# A nanobody against glutaredoxin-related protein 5

The most distinctive residue of the site was the cysteine of the Cys-Gly-Phe-Ser motif, which mitochondrial glutaredoxin-related protein 5 uses to hold an iron-sulfur cluster.

Target sequence: SGSAEQLDALVKKDKVVVFLKGTPEQPQCGFSNAVVQILRLHGVRDYAAYNVLDDPQLRQGIKDYSNWPTIPQVYLDGEFVGGCDILLQMHQNGDLVEELKKLGIRSALLDEKKDQDSK

Starting nanobody: QVQLQESGGGLVQAGGSLRLTCALSERVAKRLMYGWFRQPPGKEREFVASLLWPLDITHYTDSVKGRFTISRDNAENTLYLQMNSLKTEDTAVYYCAAGSAGEDDDFDDYSYWGQGTQVTVSS

In silico complex, binder last:
């Protein structure tokens, strides 16, 4: 399942789709773990995750599809967002909260941020 | 120039503890991902732990989970590996490493590496 048409359907099937080394329960690299943990910080636990270590054609196919050479990869509403470094940047600057909001997903950090920013 | 420098290795009895230290240069201290790797005798280098700074998101290989703790002292630009409940299987040369992103999370994807420090766990 590595064709561009199959991958396009796959990334559009769920609001949040990630491609990882390993699984969300057992990430196999620090970069994939970071993506999982950043999503967890925002309270996002119901997302589609694909383990590229199980499928070499998928691993190469998703890199070709996104024109991005590394794993992990994050897709929001069918659009490639980036890997670990970009997701971290979005987390730190508040963009991830806004992107999740566009999907109808309320970030758990809004509750924590209000508590920390209390006047 | 030396960008990462490990210290704190040595000989320790099984069940004991040891803390490894990795001094980070200013250039390396600006990276996002830090790691500890080890090379047991006669085996390939293997992943031990990683830390995504500044969020302090950690990841550990299963065999060390609950026994080892990776941490960073931001004021001292120093990376640590606290090793508790040591086993003879933990005997290895330990390397610290740093990087931002790479193609894979193996040792070739980290841009900066230390020279290694020997840890020997005796029964």
């Amino acid at each position: 399942s590595g064709s561009a048409e199959q991958l396009d359907a796959l990334v559009k099937k769920d609001k949040v789709v990630v491609f990882l080394k390993g699984t969300p329960e057992q990430p196999q690299c620090g970069f994939s773990n970071a993506v999982v943990q950043i999503l967890r910080l925002h309270g996002v636990r119901d997302y589609a995750a694909y383990n590229v270590l199980d499928d070499p054609q998928l691993r190469q196919g998703i890199k070709d599809y996104s024109n991005w050479p590394t794993i992990p990869q994050v897709y929001l509403d069918g659009e490639f967002v980036g890997g670990c470094d970009i997701l971290l940047q979005m987390h730190q600057n508040g963009d991830l909260v806004e992107e999740l909001k566009k999907l109808g997903i309320r970030s758990a950090l809004l509750d924590e941020k209000k508590d920390q920013d209390s006047k | 120039q030396v960008q990462l420098q490990e210290s704190g290795g040595g000989l320790v009895q099984a069940g004991g503890s040891l803390r490894l230290t990795c001094a980070l240069s200013e250039r390396v201290a600006k990276r996002l991902m830090y790691g500890w790797f080890r090379q047991p005798p006669g085996k390939e280098r293997e992943f031990v732990a990683s830390l995504l700074w500044p969020l302090d998101i950690t990841h550990y290989t299963d065999s060390v989970k609950g026994r080892f703790t990776i941490s960073r002292d931001n004021a001292e630009n120093t990376l640590y590996l606290q090793m508790n409940s040591l086993k003879t299987e933990d005997t290895a040369v330990y390397y610290c490493a740093a990087g931002s992103a790479g193609e894979d999370d193996d040792f070739d994807d980290y841009s900066y590496w230390g020279q290694g420090t020997q840890v020997t766990v005796s029964s």

Every structure and effect here came from computational prediction, with nothing measured at the bench. Numbering ran sequentially along each chain, without an antibody scheme. Each variant was made from the best design so far, the incumbent, and compared with it.

## CDR2 beside target Leu88

L55V was predicted to impair binding. Binder Leu55 had rested against target Leu88 and His91, whereas the valine variant could not be placed reliably. The shorter, beta-branched side chain may have lacked the reach for this helical surface.

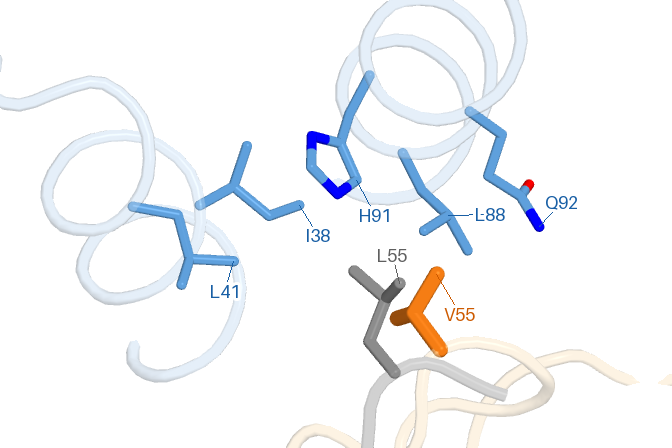
L55V is shown near target Leu88 and His91, with the old side chain gray, the new one orange and target residues blue. These views use one predicted model apiece and draw its polar contacts as dashes; the text follows the consensus of the predictions, so the two can differ.

## CDR3 and CDR1 around target Phe31 and Asp85

A101D was expected to help, and this variant became the incumbent. Binder Ala101 had only grazed target Phe31 and Asp85; the aspartate lay against Asp85 despite their shared negative charge. Elsewhere, binder Asp105 gained a backbone hydrogen bond to target Lys21. A better-seated loop may have outweighed the repulsion.

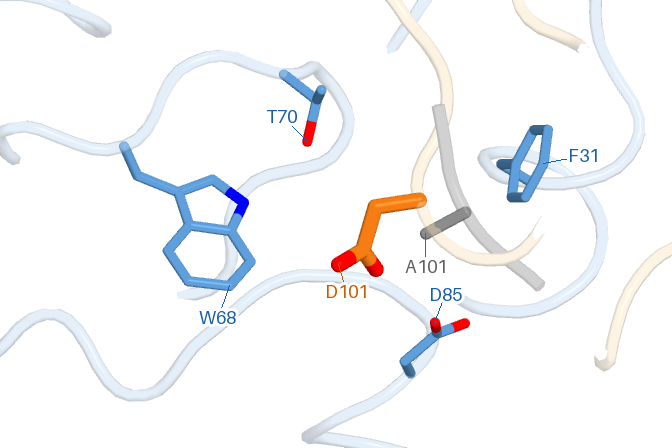
A101D is shown with target Phe31, Trp68, Thr70 and Asp85.

Together, M33G, S100R, D101A and D109S were predicted to be neutral, so the incumbent stayed. Glycine gave up most of binder Met33's contact with target Gly30 and Phe31, and Ser109 lost the aspartate's contact with Phe31. Binder Arg100 only skimmed the target, while Ala101 removed the like-charge pairing and settled on Phe31. The pose shifted, and gains may have offset losses.

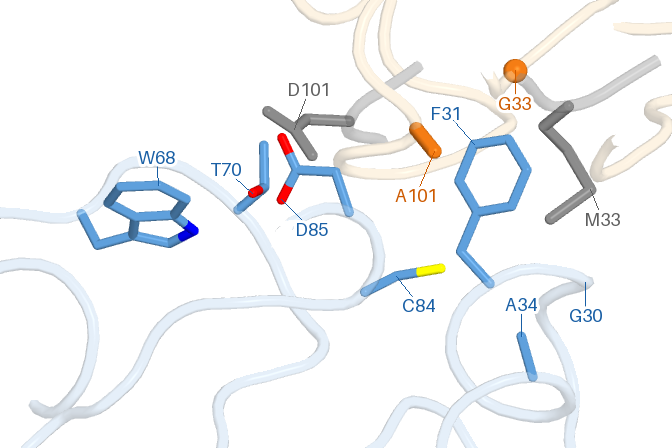
D101A and M33G are shown with target Gly30, Phe31 and Asp85.

G99T was predicted to diminish binding. Binder Gly99 had brushed target Phe31, but threonine found no lasting partner. The nanobody shifted, and its His59 lost a hydrogen bond to the backbone of target Pro27.

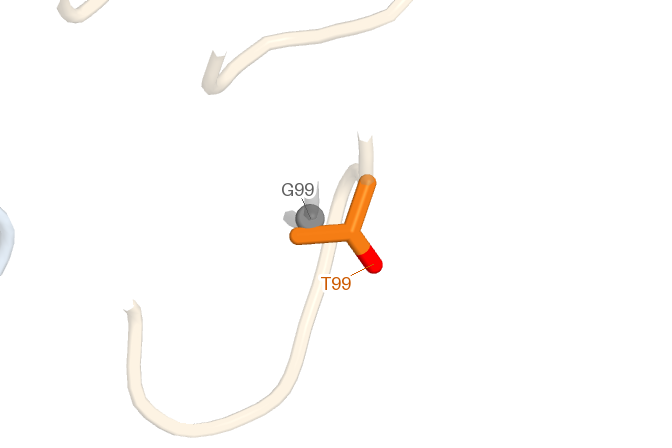
G99T is shown with no target residue close enough to draw.

A larger side chain at that position, G99L, was expected to hurt severely. No dependable pose emerged to compare with glycine's light contact on target Phe31. Taken with threonine, this suggested that the loop needed glycine's small size or backbone freedom.

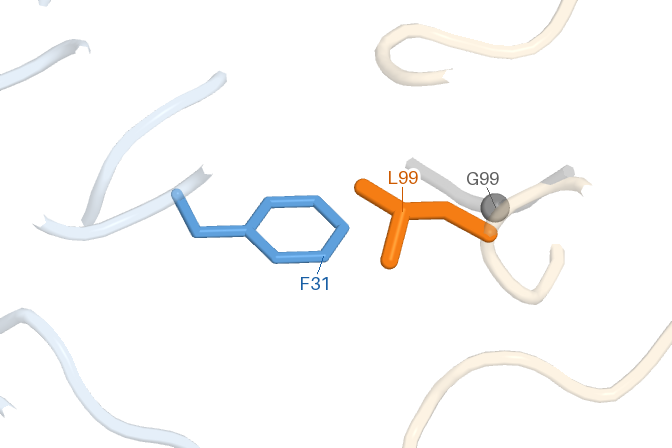
G99L is laid onto the earlier design's pose, beside target Phe31.

## Around target Gly30, Phe31 and Asp85

S50A was predicted to be strongly deleterious. Binder Ser50 had made only glancing contact with target Gly30, and the alanine variant had no trustworthy placement. That contact did not explain so large a loss, though the hydroxyl might have supported the nanobody's own structure.

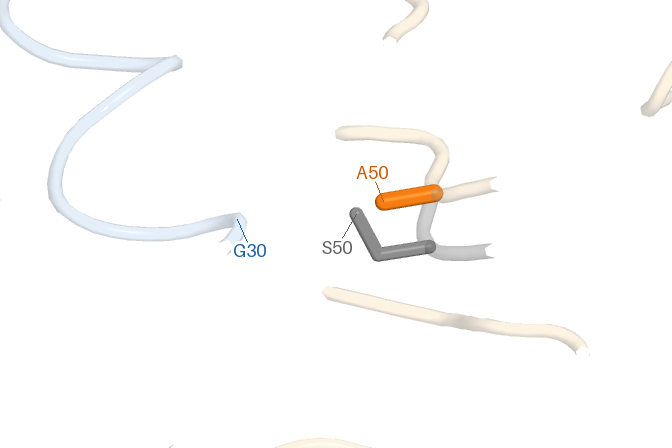
S50A is shown beside target Gly30.

On its own, S100R was predicted to leave binding about unchanged and was not kept. Binder Ser100 had lightly met target Phe31 and Asp85, and arginine formed a salt bridge with Asp85. The cost of desolvating and ordering a long charged side chain may have cancelled the attraction.

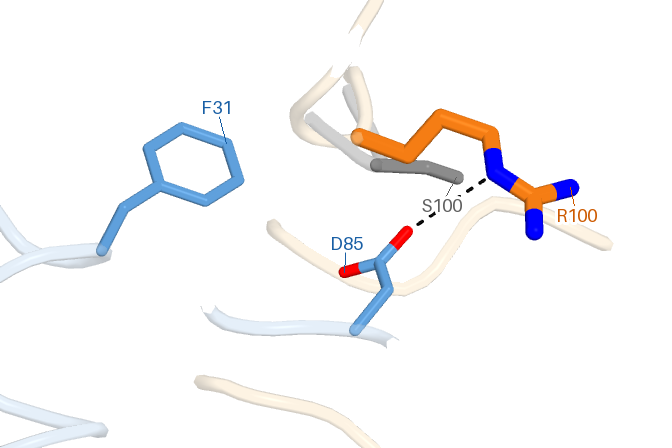
S100R is shown with target Phe31 and Asp85.

M33L was predicted to impair binding greatly. Binder Met33 had lain across target Gly30 and Phe31; with leucine, the complex was uncertain. Both residues are hydrophobic, but leucine's branch may have fitted poorly where flexible methionine could adapt.

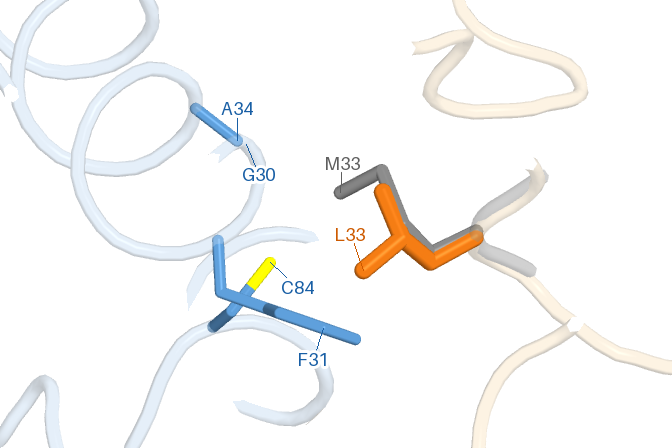
M33L is laid onto the earlier design's pose, near target Gly30, Phe31, Ala34 and Cys84.

The neighbouring mutation L32R was expected to hurt. Binder Leu32 had sat against target Asp85, and arginine made a salt bridge there while reaching Leu88. However, binder Gly102 lost its backbone hydrogen bond to target Thr70, so the new pairing may have come at CDR3's expense.

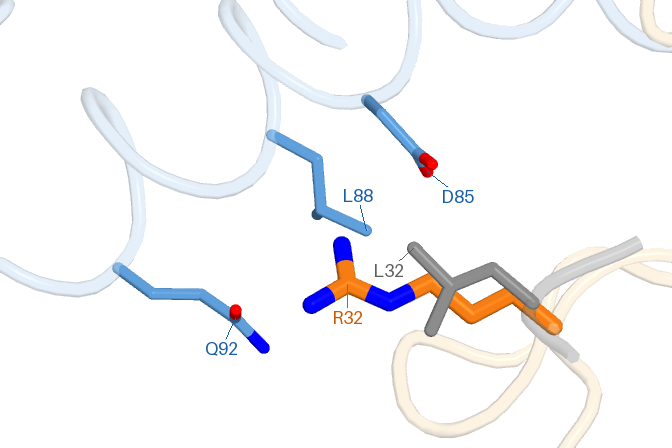
L32R is shown with target Asp85, Leu88 and Gln92.

Combining L32Q, S100D, D101Y and D109T was predicted to diminish binding sharply. In the incumbent, binder Leu32 and Asp101 had contacted target Asp85, binder Asp109 had met target Phe31, and binder Ser100 had grazed both. The variant gave no credible pose, and no single mutation could be blamed.

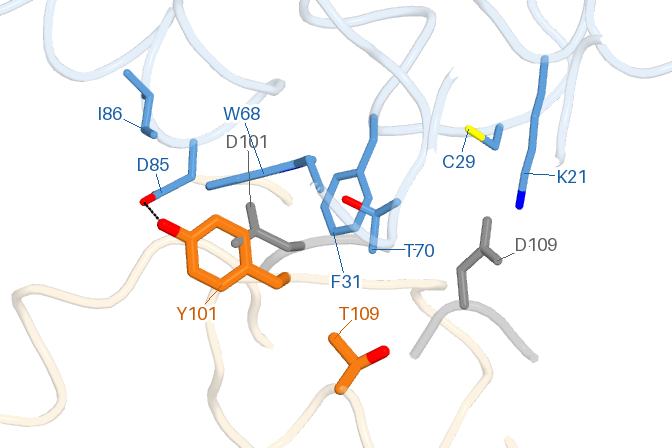
D101Y and D109T are shown with target Lys21, Phe31, Thr70 and Asp85.

## The helical face around target Ala34 and Leu88

A variant carrying A29S, L52F, P54A and S100R was predicted to boost binding, and all four mutations were carried forward. Binder Phe52 kept leucine's contacts with target Ala34 and Leu88 and added Cys84. Binder Ala54 settled onto Leu88, which proline had only brushed. Binder position 29 still had no steady partner and Arg100 merely skimmed target Phe31, while binder Arg31 gained a salt bridge with target Asp85. Fuller hydrophobic packing by CDR2 was a plausible cause, but neither CDR2 mutation was tested alone.

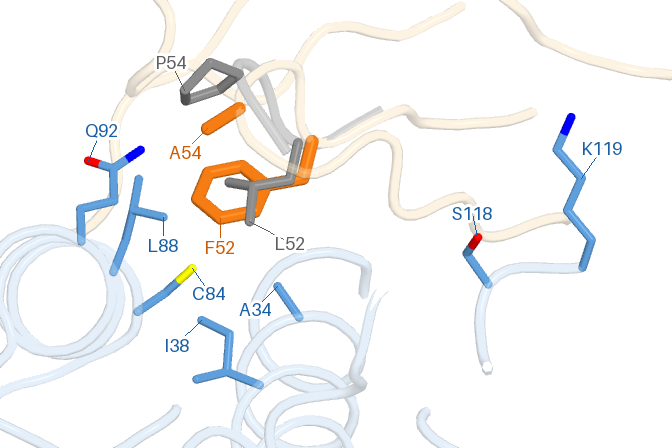
L52F and P54A are shown with target Ala34, Ile38, Cys84 and Leu88.

Against this new incumbent, M33A was predicted to be highly deleterious. Alanine retained methionine's contact with target Phe31 but not Gly30, and binder Ala54 came away from target Leu88. Methionine's particular shape seemed to matter, although the earlier neutral variant containing glycine suggested that this depended on the surrounding residues and pose.

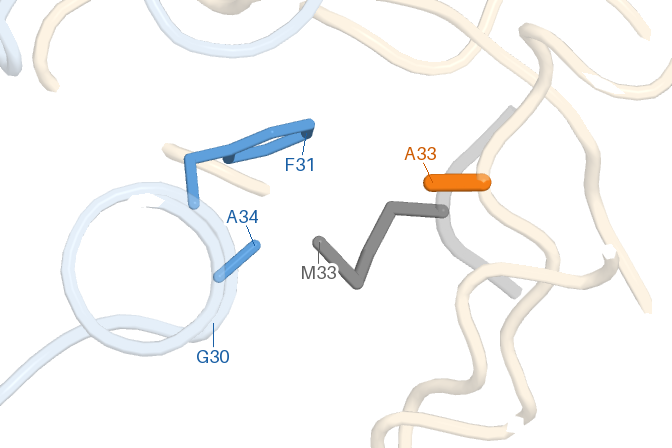
M33A is shown with target Gly30, Phe31 and Ala34.

L55F was expected to hurt. The ring kept leucine's contacts with target Ile38 and Leu88 and exchanged His91 for Leu41. Binder Thr58 lost its backbone hydrogen bond to target Asn33, and binder His59 left target Gly30, although CDR3 gained contacts with target Lys21 and Cys29. With valine also disfavored, leucine's size and shape appeared to suit this position best.

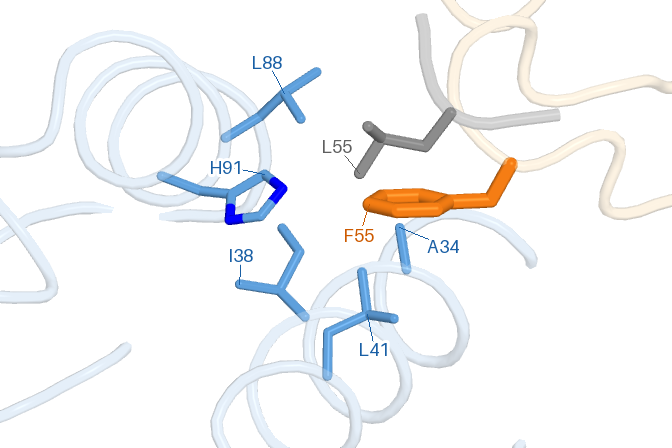
L55F is shown with target Ile38, Leu41, Leu88 and His91.

I57T was predicted to improve binding and joined the incumbent. Binder Ile57 had touched target Ala34 and Gln37; threonine kept only Gln37, a polar neighbour that may have suited it better. Binder His59 gained a hydrogen bond to the backbone of target Gln28, binder Glu103 a salt bridge with target Lys21, and binder Asp104 contact with target Cys29. Binder Leu55 meanwhile left target Ile38 and Leu88. The same CDR3 gains had appeared with L55F, so they did not guarantee an improvement.

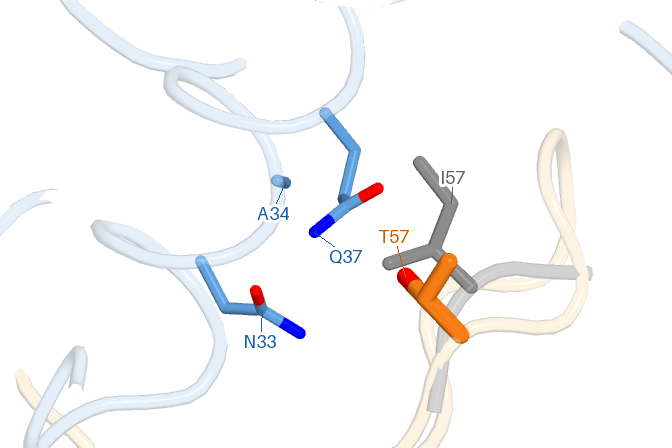
I57T is shown with target Asn33, Ala34 and Gln37.

## Target Gly30 and the rim of the site

S50Y, A54F, H59L and R100K together were predicted to impair binding severely. The nanobody adopted a different pose, in which its Tyr50 hydrogen-bonded to target Asn33 and the Gly30 backbone. Binder Leu59 lay on target Ile38 and Leu41, without histidine's bond to Gln28, and binder Phe54 lacked alanine's packing against target Leu88. Binder Arg100 had by now paired with target Asp85, whereas Lys100 sat near the like-charged target Lys21. The rearrangement obscured each mutation's share of the loss.

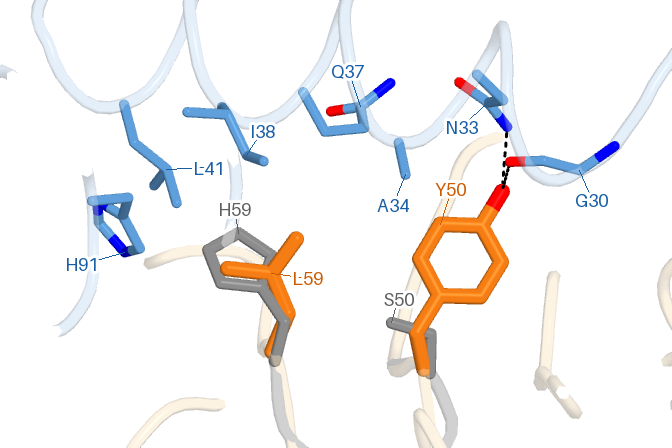
H59L and S50Y are shown with the old binder laid onto the new pose, near target Gly30, Asn33, Ile38 and Leu41.

In CDR1, K30Y was expected to hurt badly. Binder Lys30 had only grazed target Leu88, tyrosine made no stable contact, and binder Leu55 lost touch with target Leu41. These small changes did not explain the size of the effect.

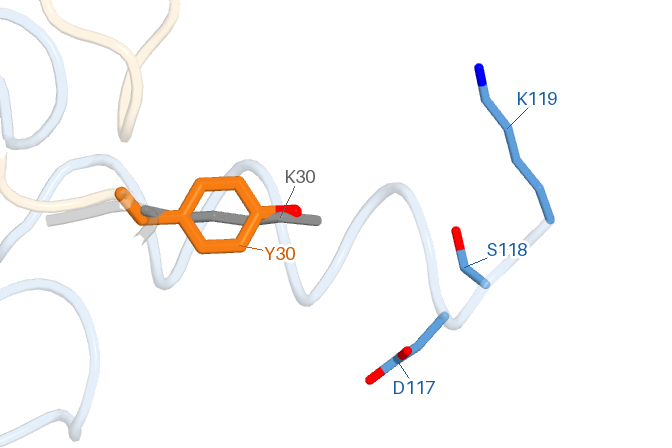
K30Y is shown with target Asp117, Ser118 and Lys119.

## The whole interface

The best design carried A29S, L52F, P54A, I57T, S100R and A101D. It was predicted to bind far better than the start, with moderate confidence in its modelled interface.

Final nanobody: QVQLQESGGGLVQAGGSLRLTCALSERVSKRLMYGWFRQPPGKEREFVASLFWALDTTHYTDSVKGRFTISRDNAENTLYLQMNSLKTEDTAVYYCAAGRDGEDDDFDDYSYWGQGTQVTVSS

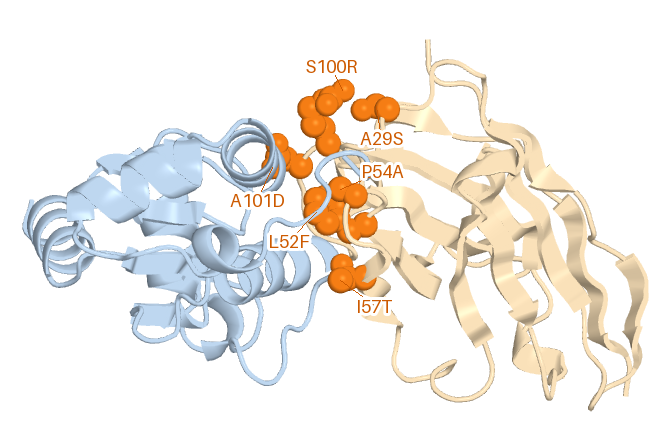
The final complex is shown with the target pale blue, the binder pale orange and side chains that differ from the start as orange spheres.

The predictions favored a hydrophobic centre, with flexible binder Met33 and aromatic Tyr110 on target Phe31, and aromatic binder Phe52 and small Ala54 on target Leu88. Beside it, they favored leucine at binder position 55, threonine at 57 against target Gln37, and a hydrogen-bonding histidine at 59 by the target Gln28 backbone.

CDR3 supplied the charged contacts. Acidic binder Glu103 paired with target Lys21, Arg59 and Lys63, and binder Asp105 also reached Lys21. Binder Asp101 hydrogen-bonded to the backbone of target Cys84 and Asp85, while binder Arg100 paired with the Asp85 side chain.

The predictions disfavored bulk at binder Gly99, tyrosine at position 30, and the single replacements tried at Met33, Ser50 and Leu55. Nor did they reward a salt bridge to target Asp85 for its own sake: arginine alone was predicted to be neutral at binder position 100 and deleterious at 32.